The target is a response regulator transcription factor from Haliscomenobacter.

Target sequence: MKILICESEEVLLAAIEFRLRKQGFAVAFCKKKASVEEHVLKEDPDLVLIDLDMGKQSGLEIVRLVQQLQGPKAKTLLLADPDEEEKIVEGFAIGINDFLSKPFKPAELILRVRRILGK

Starting nanobody, numbered sequentially along its chain: QVQLQESGGGLVQAGGSLRLTCALSERFSDSYMVGWFRQPPGKEREFVASLFLDDDSPHYTDSVKGRFTISRDNAENTLYLQMNSLKTEDTAVYYCAAINLEYLGYSEDLDYWGQGTQVTVSS

Folding the sequences together gives this model.
């Protein structure tokens, strides 16, 4: 199972990668919106984890792009700040599988990832 | 008061080596990572390498993999960065840091930073 992490903040990215790799997931990174198409096509991930804050709040644009590229099999998990309720609602309308509100515990991330992936 | 003190910076020719040292004034819990960040001239501070304290696993940014090695001496409470095959692109101020990972996306007021040490790689 491969997870693509779309996150521009280096410490958060490293911490998420560490936790997912300890659970046996293969992990790839995308730090810029401009690179998302390349990484999705190259990696063909089973889940895309997307921070809404990535690239000046361009996370929903990334969700739409992932769904365009992967079609009905696309699985997406959003990371959001607590005050982004409207964007989270829009994300579900677009078709995201779930979200995490920052700050979150590593265990919460793992539980959502496993549920989305059926593990 | 928590203090992180870097040393070992300096001027080095491309292809050379330096070893950075960070003295930690306190021992951090397993919920921390300790590591190195750098700020190149005119750029934002960027991640270099870290150790996750729950299992000492190292993590490196891609541009330093195979050239840099992070390690620690638990008895001396000291973090190291061995930098080999240095490139002019490695020129930066290097910072030691202890970053709290109990909650991800967490406020920075539980993180600790050193003052930085200059590394200059000449061609």
């Amino acid at each position: 199972m491969k997870i693509l992490i779309c996150e521009s903040e280096e410490v958060l990215l490293a911490a998420i990668e560490f936790r997912l790799r300890k659970q046996g997931f293969a992990v790839a990174f995308c730090k810029k919106k401009a690179s998302v198409e390349e990484h999705v096509l190259k990696e063909d991930p089973d889940l895309v984890l997307i921070d809404l804050d990535m690239g000046k709040q361009s996370g929903l644009e990334i969700v739409r792009l992932v769904q365009q590229l992967q079609g009905p099999k696309a699985k997406t998990l959003l990371l959001a700040d607590p005050d982004e309720e409207e964007k989270i609602v829009e994300g579900f309308a677009i078709g995201i599988n779930d979200f995490l509100s920052k700050p979150f515990k590593p265990a919460e991330l793992i539980l959502r990832v496993r549920r989305i992936l059926g593990k | 008061q928590v203090q992180l003190q870097e040393s070992g910076g300096g001027l080095v020719q491309a292809g050379g080596s330096l070893r950075l040292t960070c003295a930690l004034s306190e021992r951090f819990s397993d919920s921390y990572m300790v590591g190195w960040f750098r700020q190149p001239p005119g750029k934002e501070r960027e991640f270099v390498a870290s150790l996750f304290l729950d299992d000492d696993s190292p993590h490196y940014t891609d541009s330093v993999k195979g050239r840099f090695t992070i390690s620690r001496d638990n008895a001396e409470n000291t973090l190291y960065l061995q930098m080999n095959s240095l490139k002019t692109e490695d020129t930066a101020v290097y910072y030691c840091a202890a970053i709290n990972l109990e909650y991800l996306g967490y406020s920075e007021d539980l993180d600790y930073w050193g003052q930085g040490t200059q590394v200059t790689v000449s061609s």

Every structure and binding outcome here comes from computation, not experiment.

How does binding respond to S57V together with Y103R?

It is predicted to be impaired. In the starting binder, Ser57 in CDR2 grazes target Phe18, while Tyr103 in CDR3 lies against target Pro103, Phe104 and Lys105. The candidate cannot be placed reliably on the target, so neither substitution can be singled out.

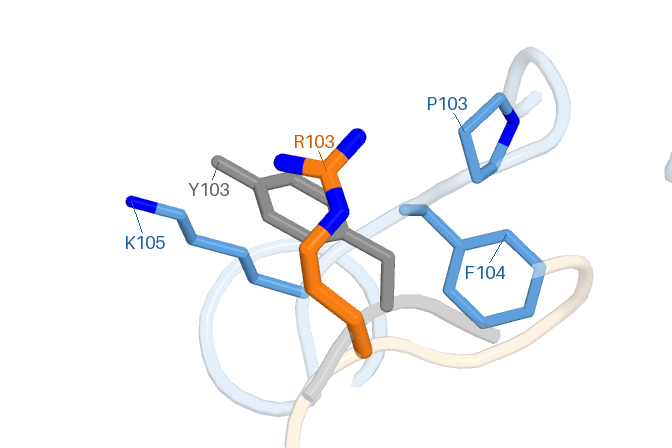
Y103R beside target Pro103, Phe104 and Lys105, with the old side chain gray, the new one orange and the target's residues blue. Each close-up shows one of several predicted models, with close polar atoms joined by dashes; the text follows the consensus of the predictions, so the two can differ.

Is Y103N alone positive, negative or null for affinity?

Negative, by prediction. Asparagine keeps none of the tyrosine's contacts, the binder shifts, and its Leu104 loses a backbone hydrogen bond to target Phe104. Some packing appears elsewhere, but apparently too little to replace the ring's support.

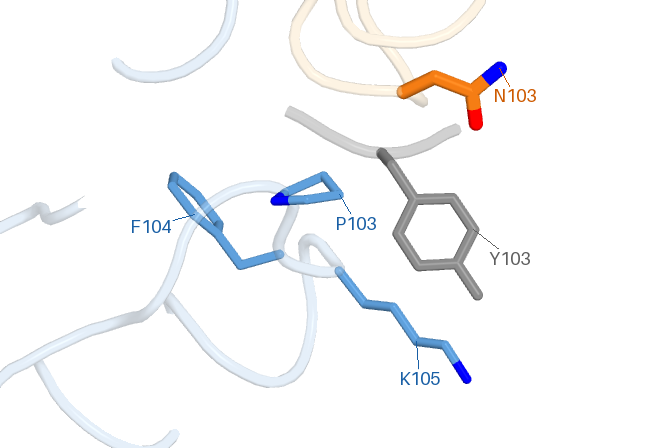
Y103N beside target Pro103, Phe104 and Lys105.

Should G105T go into the affinity-maturation round?

No; it is expected to undermine binding. Gly105 in CDR3 just reaches target Leu12, Lys102 and Pro103. A side chain here may crowd the interface or restrict the loop, though the candidate yields no dependable structure to check this against.

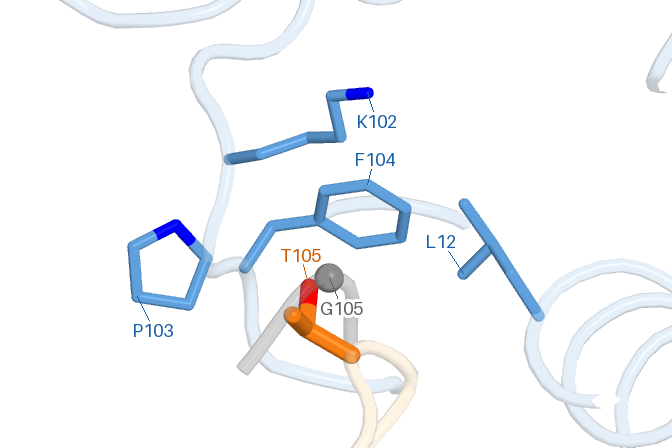
G105T near target Leu12, Lys102, Pro103 and Phe104.

What would you expect F52L with L101V to do to binding strength?

Probably weaken it, the prediction says. Phe52 in CDR2 covers target Ala14, Ala15 and Phe18, whereas leucine reaches only Phe18. Val101 in CDR3 keeps the old contact with target Ala15, but binder Tyr103 and Leu104 each lose some packing. Either smaller side chain could be responsible.

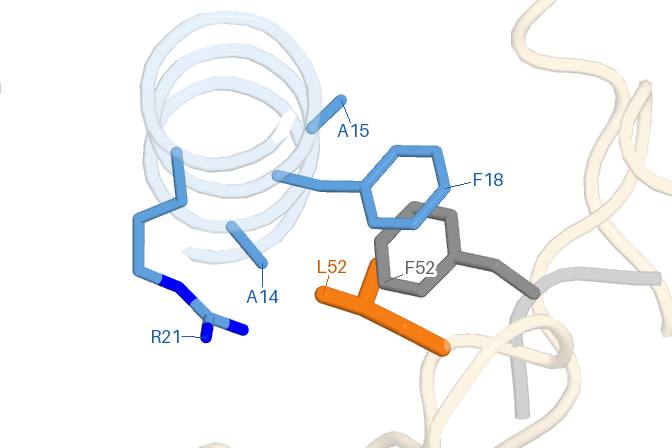
F52L facing target Ala14, Ala15, Phe18 and Arg21.

Is L104F expected to enhance or reduce affinity?

It is expected to reduce it. Leu104 in CDR3 nestles among target Ala15, Phe104 and Pro106. Phenylalanine also reaches target Leu12 and Ile16, but the binder shifts, and target Phe104 loses both the backbone hydrogen bond and its contact with binder Tyr103. The extra bulk seems to spoil the loop's fit.

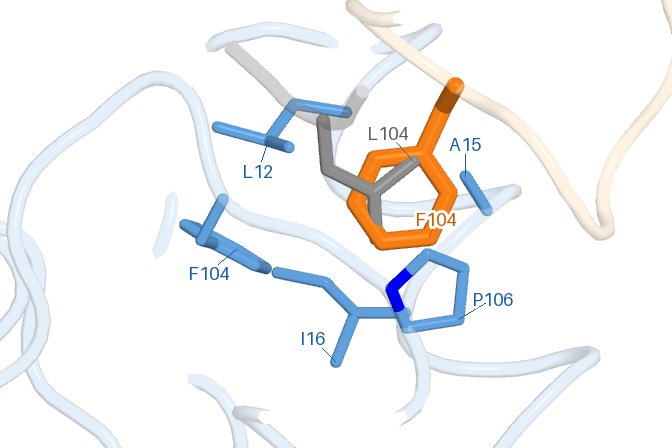
L104F among target Leu12, Ala15, Ile16, Phe104 and Pro106.

Would ordering Y103D give me a better binder than I have now?

No, a worse one is predicted. Aspartate forms a salt bridge with target Lys105 but gives up the tyrosine's contacts with target Pro103 and Phe104, and binder Leu104 comes off target Ala15. A complementary charge appears to be a poor trade for the ring's broad surface.

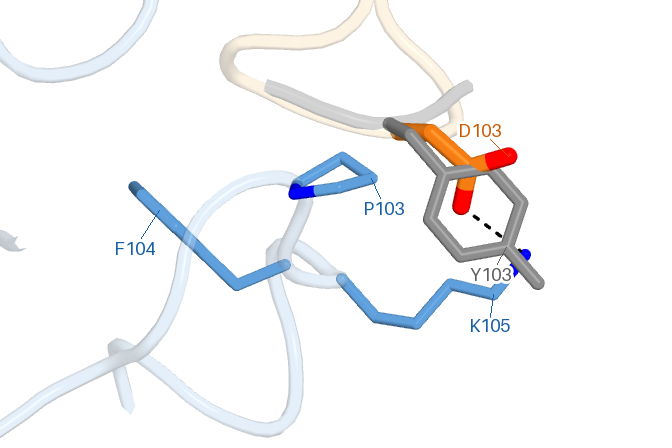
Y103D beside target Pro103, Phe104 and Lys105.

What is the binding outcome of I99T?

Modelled binding is about unchanged, and the starting design remains the running best. Ile99 in CDR3 only brushes target Val11, and the smaller, polar threonine makes no lasting contact. Binder Tyr103 also leaves target Pro103 and Phe104, suggesting that those particular contacts are dispensable.

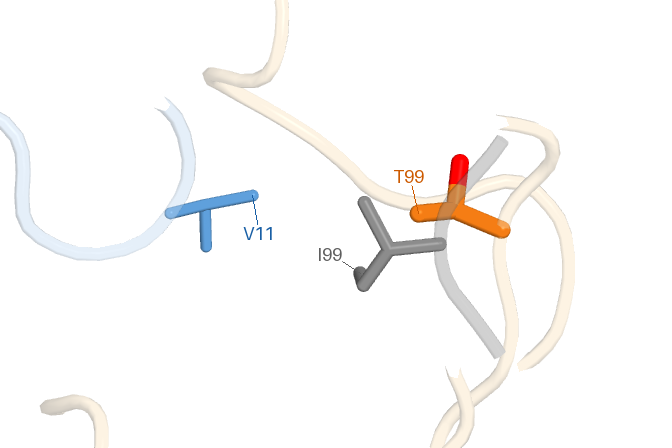
I99T near target Val11.

Would you rate D54E as positive, negative or null for affinity?

Positive, as computed, and this candidate becomes the running best. Residue 54 in CDR2 still rests on target Phe18, but its salt bridge moves from target Lys22 to Arg19. Glutamate carries the same charge one carbon farther out, which probably suits the distance to this basic patch.

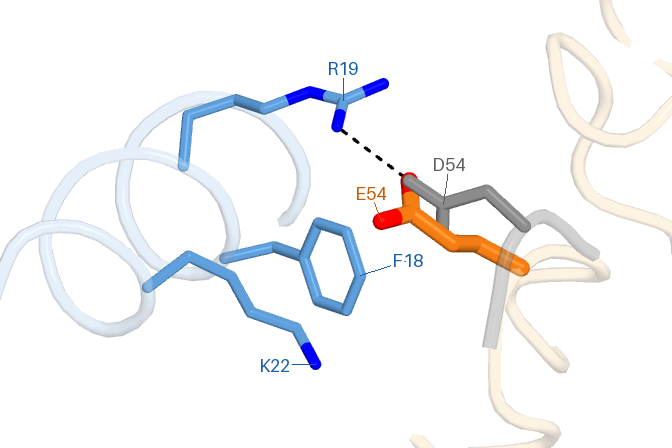
D54E with target Phe18, Arg19 and Lys22.

Should F52W, S57G and Y103F go forward together?

No; they are predicted to undermine binding severely. Binder Phe52 sits on target Ala14, Ala15 and Phe18, with binder Ser57 skimming that same Phe18 and binder Tyr103 now leaning on target Lys105. Tryptophan adds bulk, glycine adds flexibility and phenylalanine removes a hydroxyl, but no trustworthy complex emerges to show which matters.

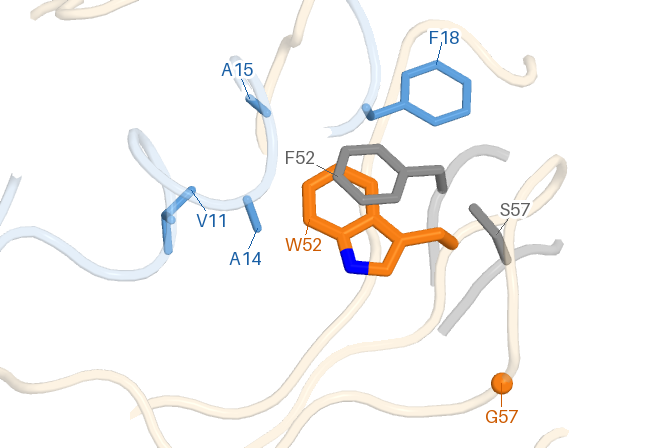
F52W and S57G near target Val11, Ala14, Ala15 and Phe18.

What, if anything, would E54D with L104W do to binding?

It is expected to weaken greatly. Binder Trp104 contacts target Leu12 and Ala15, abandoning target Phe104, Pro106 and the backbone hydrogen bond. The binder shifts, and its residues 54 and 55 pair with target Arg21 instead of Arg19 and Lys22. As with L104F, a large ring may fit poorly, although undoing D54E could contribute.

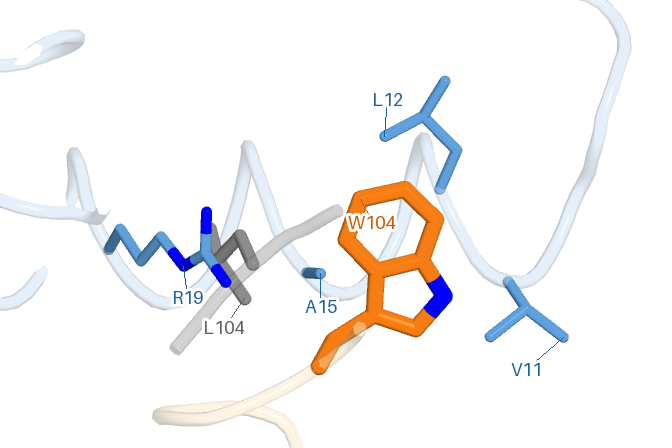
L104W near target Val11, Leu12, Ala15 and Arg19, with the old binder laid onto the new pose.

Is F52I with S57F expected to be affinity-enhancing or affinity-reducing?

It is expected to be strongly enhancing, and both substitutions join the running best. Binder Ile52 keeps only target Phe18, but Phe57 spreads across target Glu17, Phe18 and Arg21, where serine hardly reached. Binder Glu54 adds a salt bridge to target Lys22, while binder His59 and Ile99 gain packing against target Leu13 and Val11, respectively. An aromatic ring may cover this helix better from position 57, though neither substitution is tested alone.

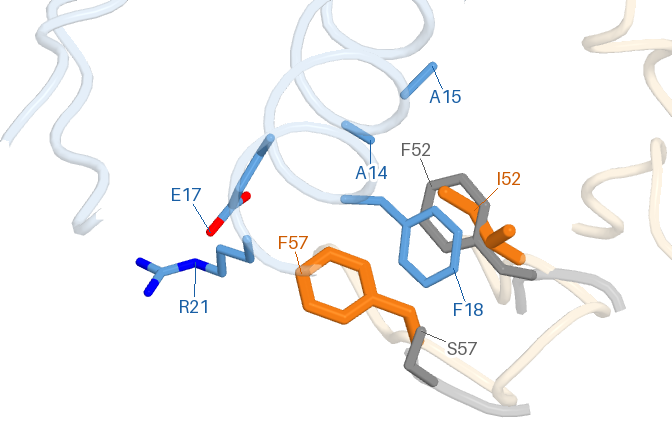
F52I and S57F along target Ala14, Ala15, Glu17, Phe18 and Arg21.

Would ordering M33L with D109E get me a better binder?

No, an equivalent one by prediction, so neither is kept. Leucine in CDR1 loosens the methionine's contact with target Val11, and residue 109 in CDR3 has no stable target partner as either acid. The methionine's packing seems to matter little.

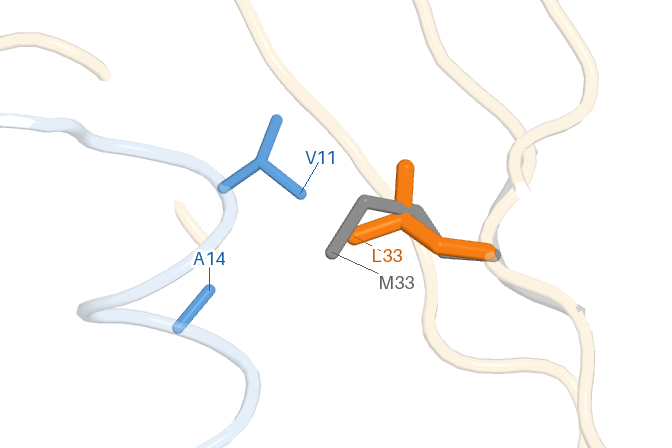
M33L near target Val11 and Ala14.

How would you characterise binding after M33L, P58L and D111T?

It is predicted to improve, and all three enter the running best. Binder Leu33 again only grazes target Val11, while positions 58 in CDR2 and 111 in CDR3 hold no persistent target contact before or after. The contacts do not explain this gain.

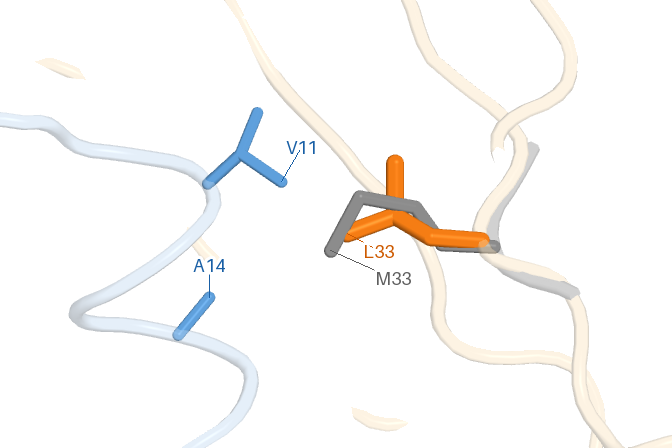
M33L beside target Val11 and Ala14.

Does H59T with L101N count as positive, negative or null for affinity?

Strongly negative, as modelled. In the running best, His59 in CDR2 hydrogen-bonds to target Glu10 and lies against Glu10, Leu13 and Ala14; threonine retains only Ala14. Binder Asn101 exchanges leucine's packing against target Ala15 for glancing contacts. Both the lost hydrogen bond and a polar amide facing a nonpolar surface are plausible costs.

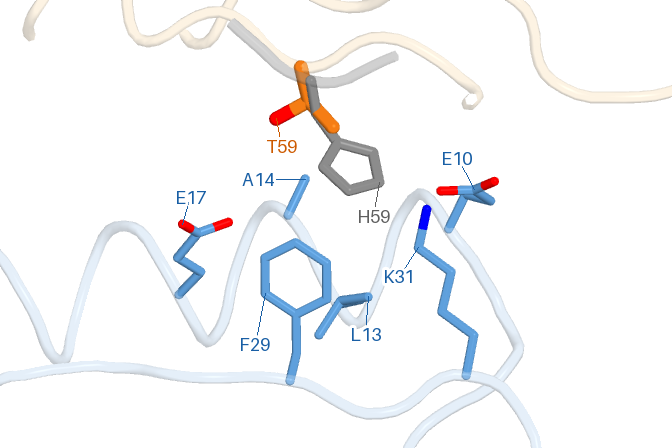
H59T with target Glu10, Leu13, Ala14, Glu17, Phe29 and Lys31.

Do D55N and L104G belong in the affinity-maturation round?

No; computed binding falls sharply. Neutral Asn55 in CDR2 loses the aspartate's salt bridge to target Lys22 and its contact with target Phe18. Binder Gly104 keeps the backbone hydrogen bond but has no side chain to set among target Ala15, Phe104 and Pro106. Binder Glu54, Phe57 and Thr61 also lose interactions, and the damage cannot be assigned to either substitution alone.

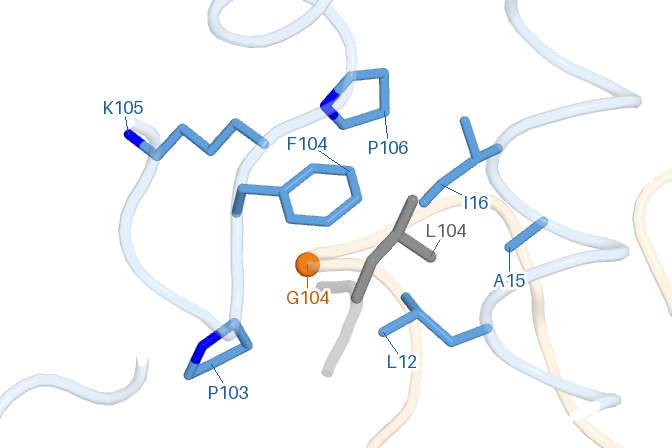
L104G among target Leu12, Ala15, Ile16, Phe104 and Pro106.

What should I expect L53V with E102S to do to binding strength?

Probably nothing, according to the prediction, so the running best stands. Position 53 in CDR2 has no settled target contact either way, and position 102 in CDR3 stays at the fringe of target Phe104, Lys105 and Pro106. Binder Tyr103 picks up target Pro103 without evident benefit.

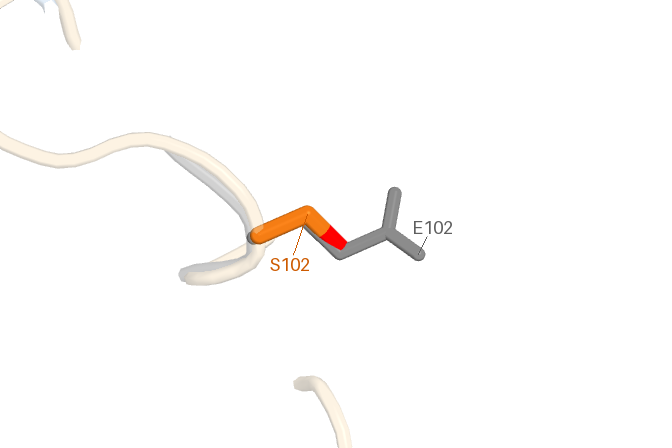
E102S, with no target residue close enough to be drawn.

Are D55N, L101P and G105Q together expected to enhance or reduce affinity?

They are expected to reduce it greatly. Binder Asn55 loses the salt bridge to target Lys22 and scarcely meets target Phe18, while binder Pro101 gives up target Ala15. Binder Gln105 gains packing against target Pro103, where glycine made only faint contacts nearby. Adding proline and removing glycine may also strain CDR3.

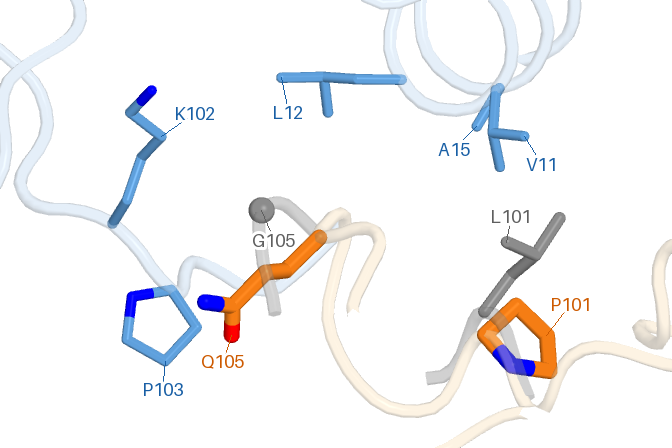
G105Q and L101P near target Val11, Leu12, Ala15, Lys102 and Pro103.

Which design comes out best overall?

It carries M33L, F52I, D54E, S57F, P58L and D111T, and is predicted to bind far better than the starting design, with a confidently modelled interface.

Its sequence is: QVQLQESGGGLVQAGGSLRLTCALSERFSDSYLVGWFRQPPGKEREFVASLILEDDFLHYTDSVKGRFTISRDNAENTLYLQMNSLKTEDTAVYYCAAINLEYLGYSEDLTYWGQGTQVTVSS

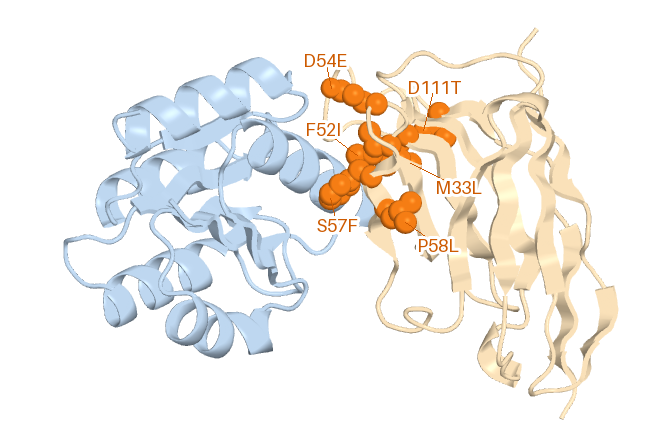
The whole final complex, with the target pale blue, the binder pale orange and the side chains that differ from the start as orange spheres.

What does this target want from a binder?

The predictions favor nonpolar cover along the target helix from Glu10 to Lys22, with polar partners at both ends. Around target Phe18, they prefer binder Ile52 paired with aromatic Phe57, alongside the acids Glu54 and Asp55 facing target Arg19 and Lys22. At the other end, binder His59 and Thr61 hydrogen-bond to target Glu10, binder Phe37, Phe47 and Ile99 surround target Val11, and binder Asp62 pairs with target Lys31.

In CDR3, they favor medium-sized aliphatic side chains: Leu101 against target Ala15, and Leu104 between that residue and the target loop, with its backbone bonded to target Phe104. Binder Tyr103 and Tyr106 lay their rings against target Lys105 and Pro103, respectively, and binder position 105 is best left as glycine.

They disfavor aromatic bulk at binder position 104 and short polar replacements for Tyr103. Candidates that neutralise Asp55, shorten His59, replace Leu101 or strip the Leu104 side chain are also predicted to bind worse, though that evidence comes only from combined substitutions. A new contact seems worth little if it disturbs the fit already in place.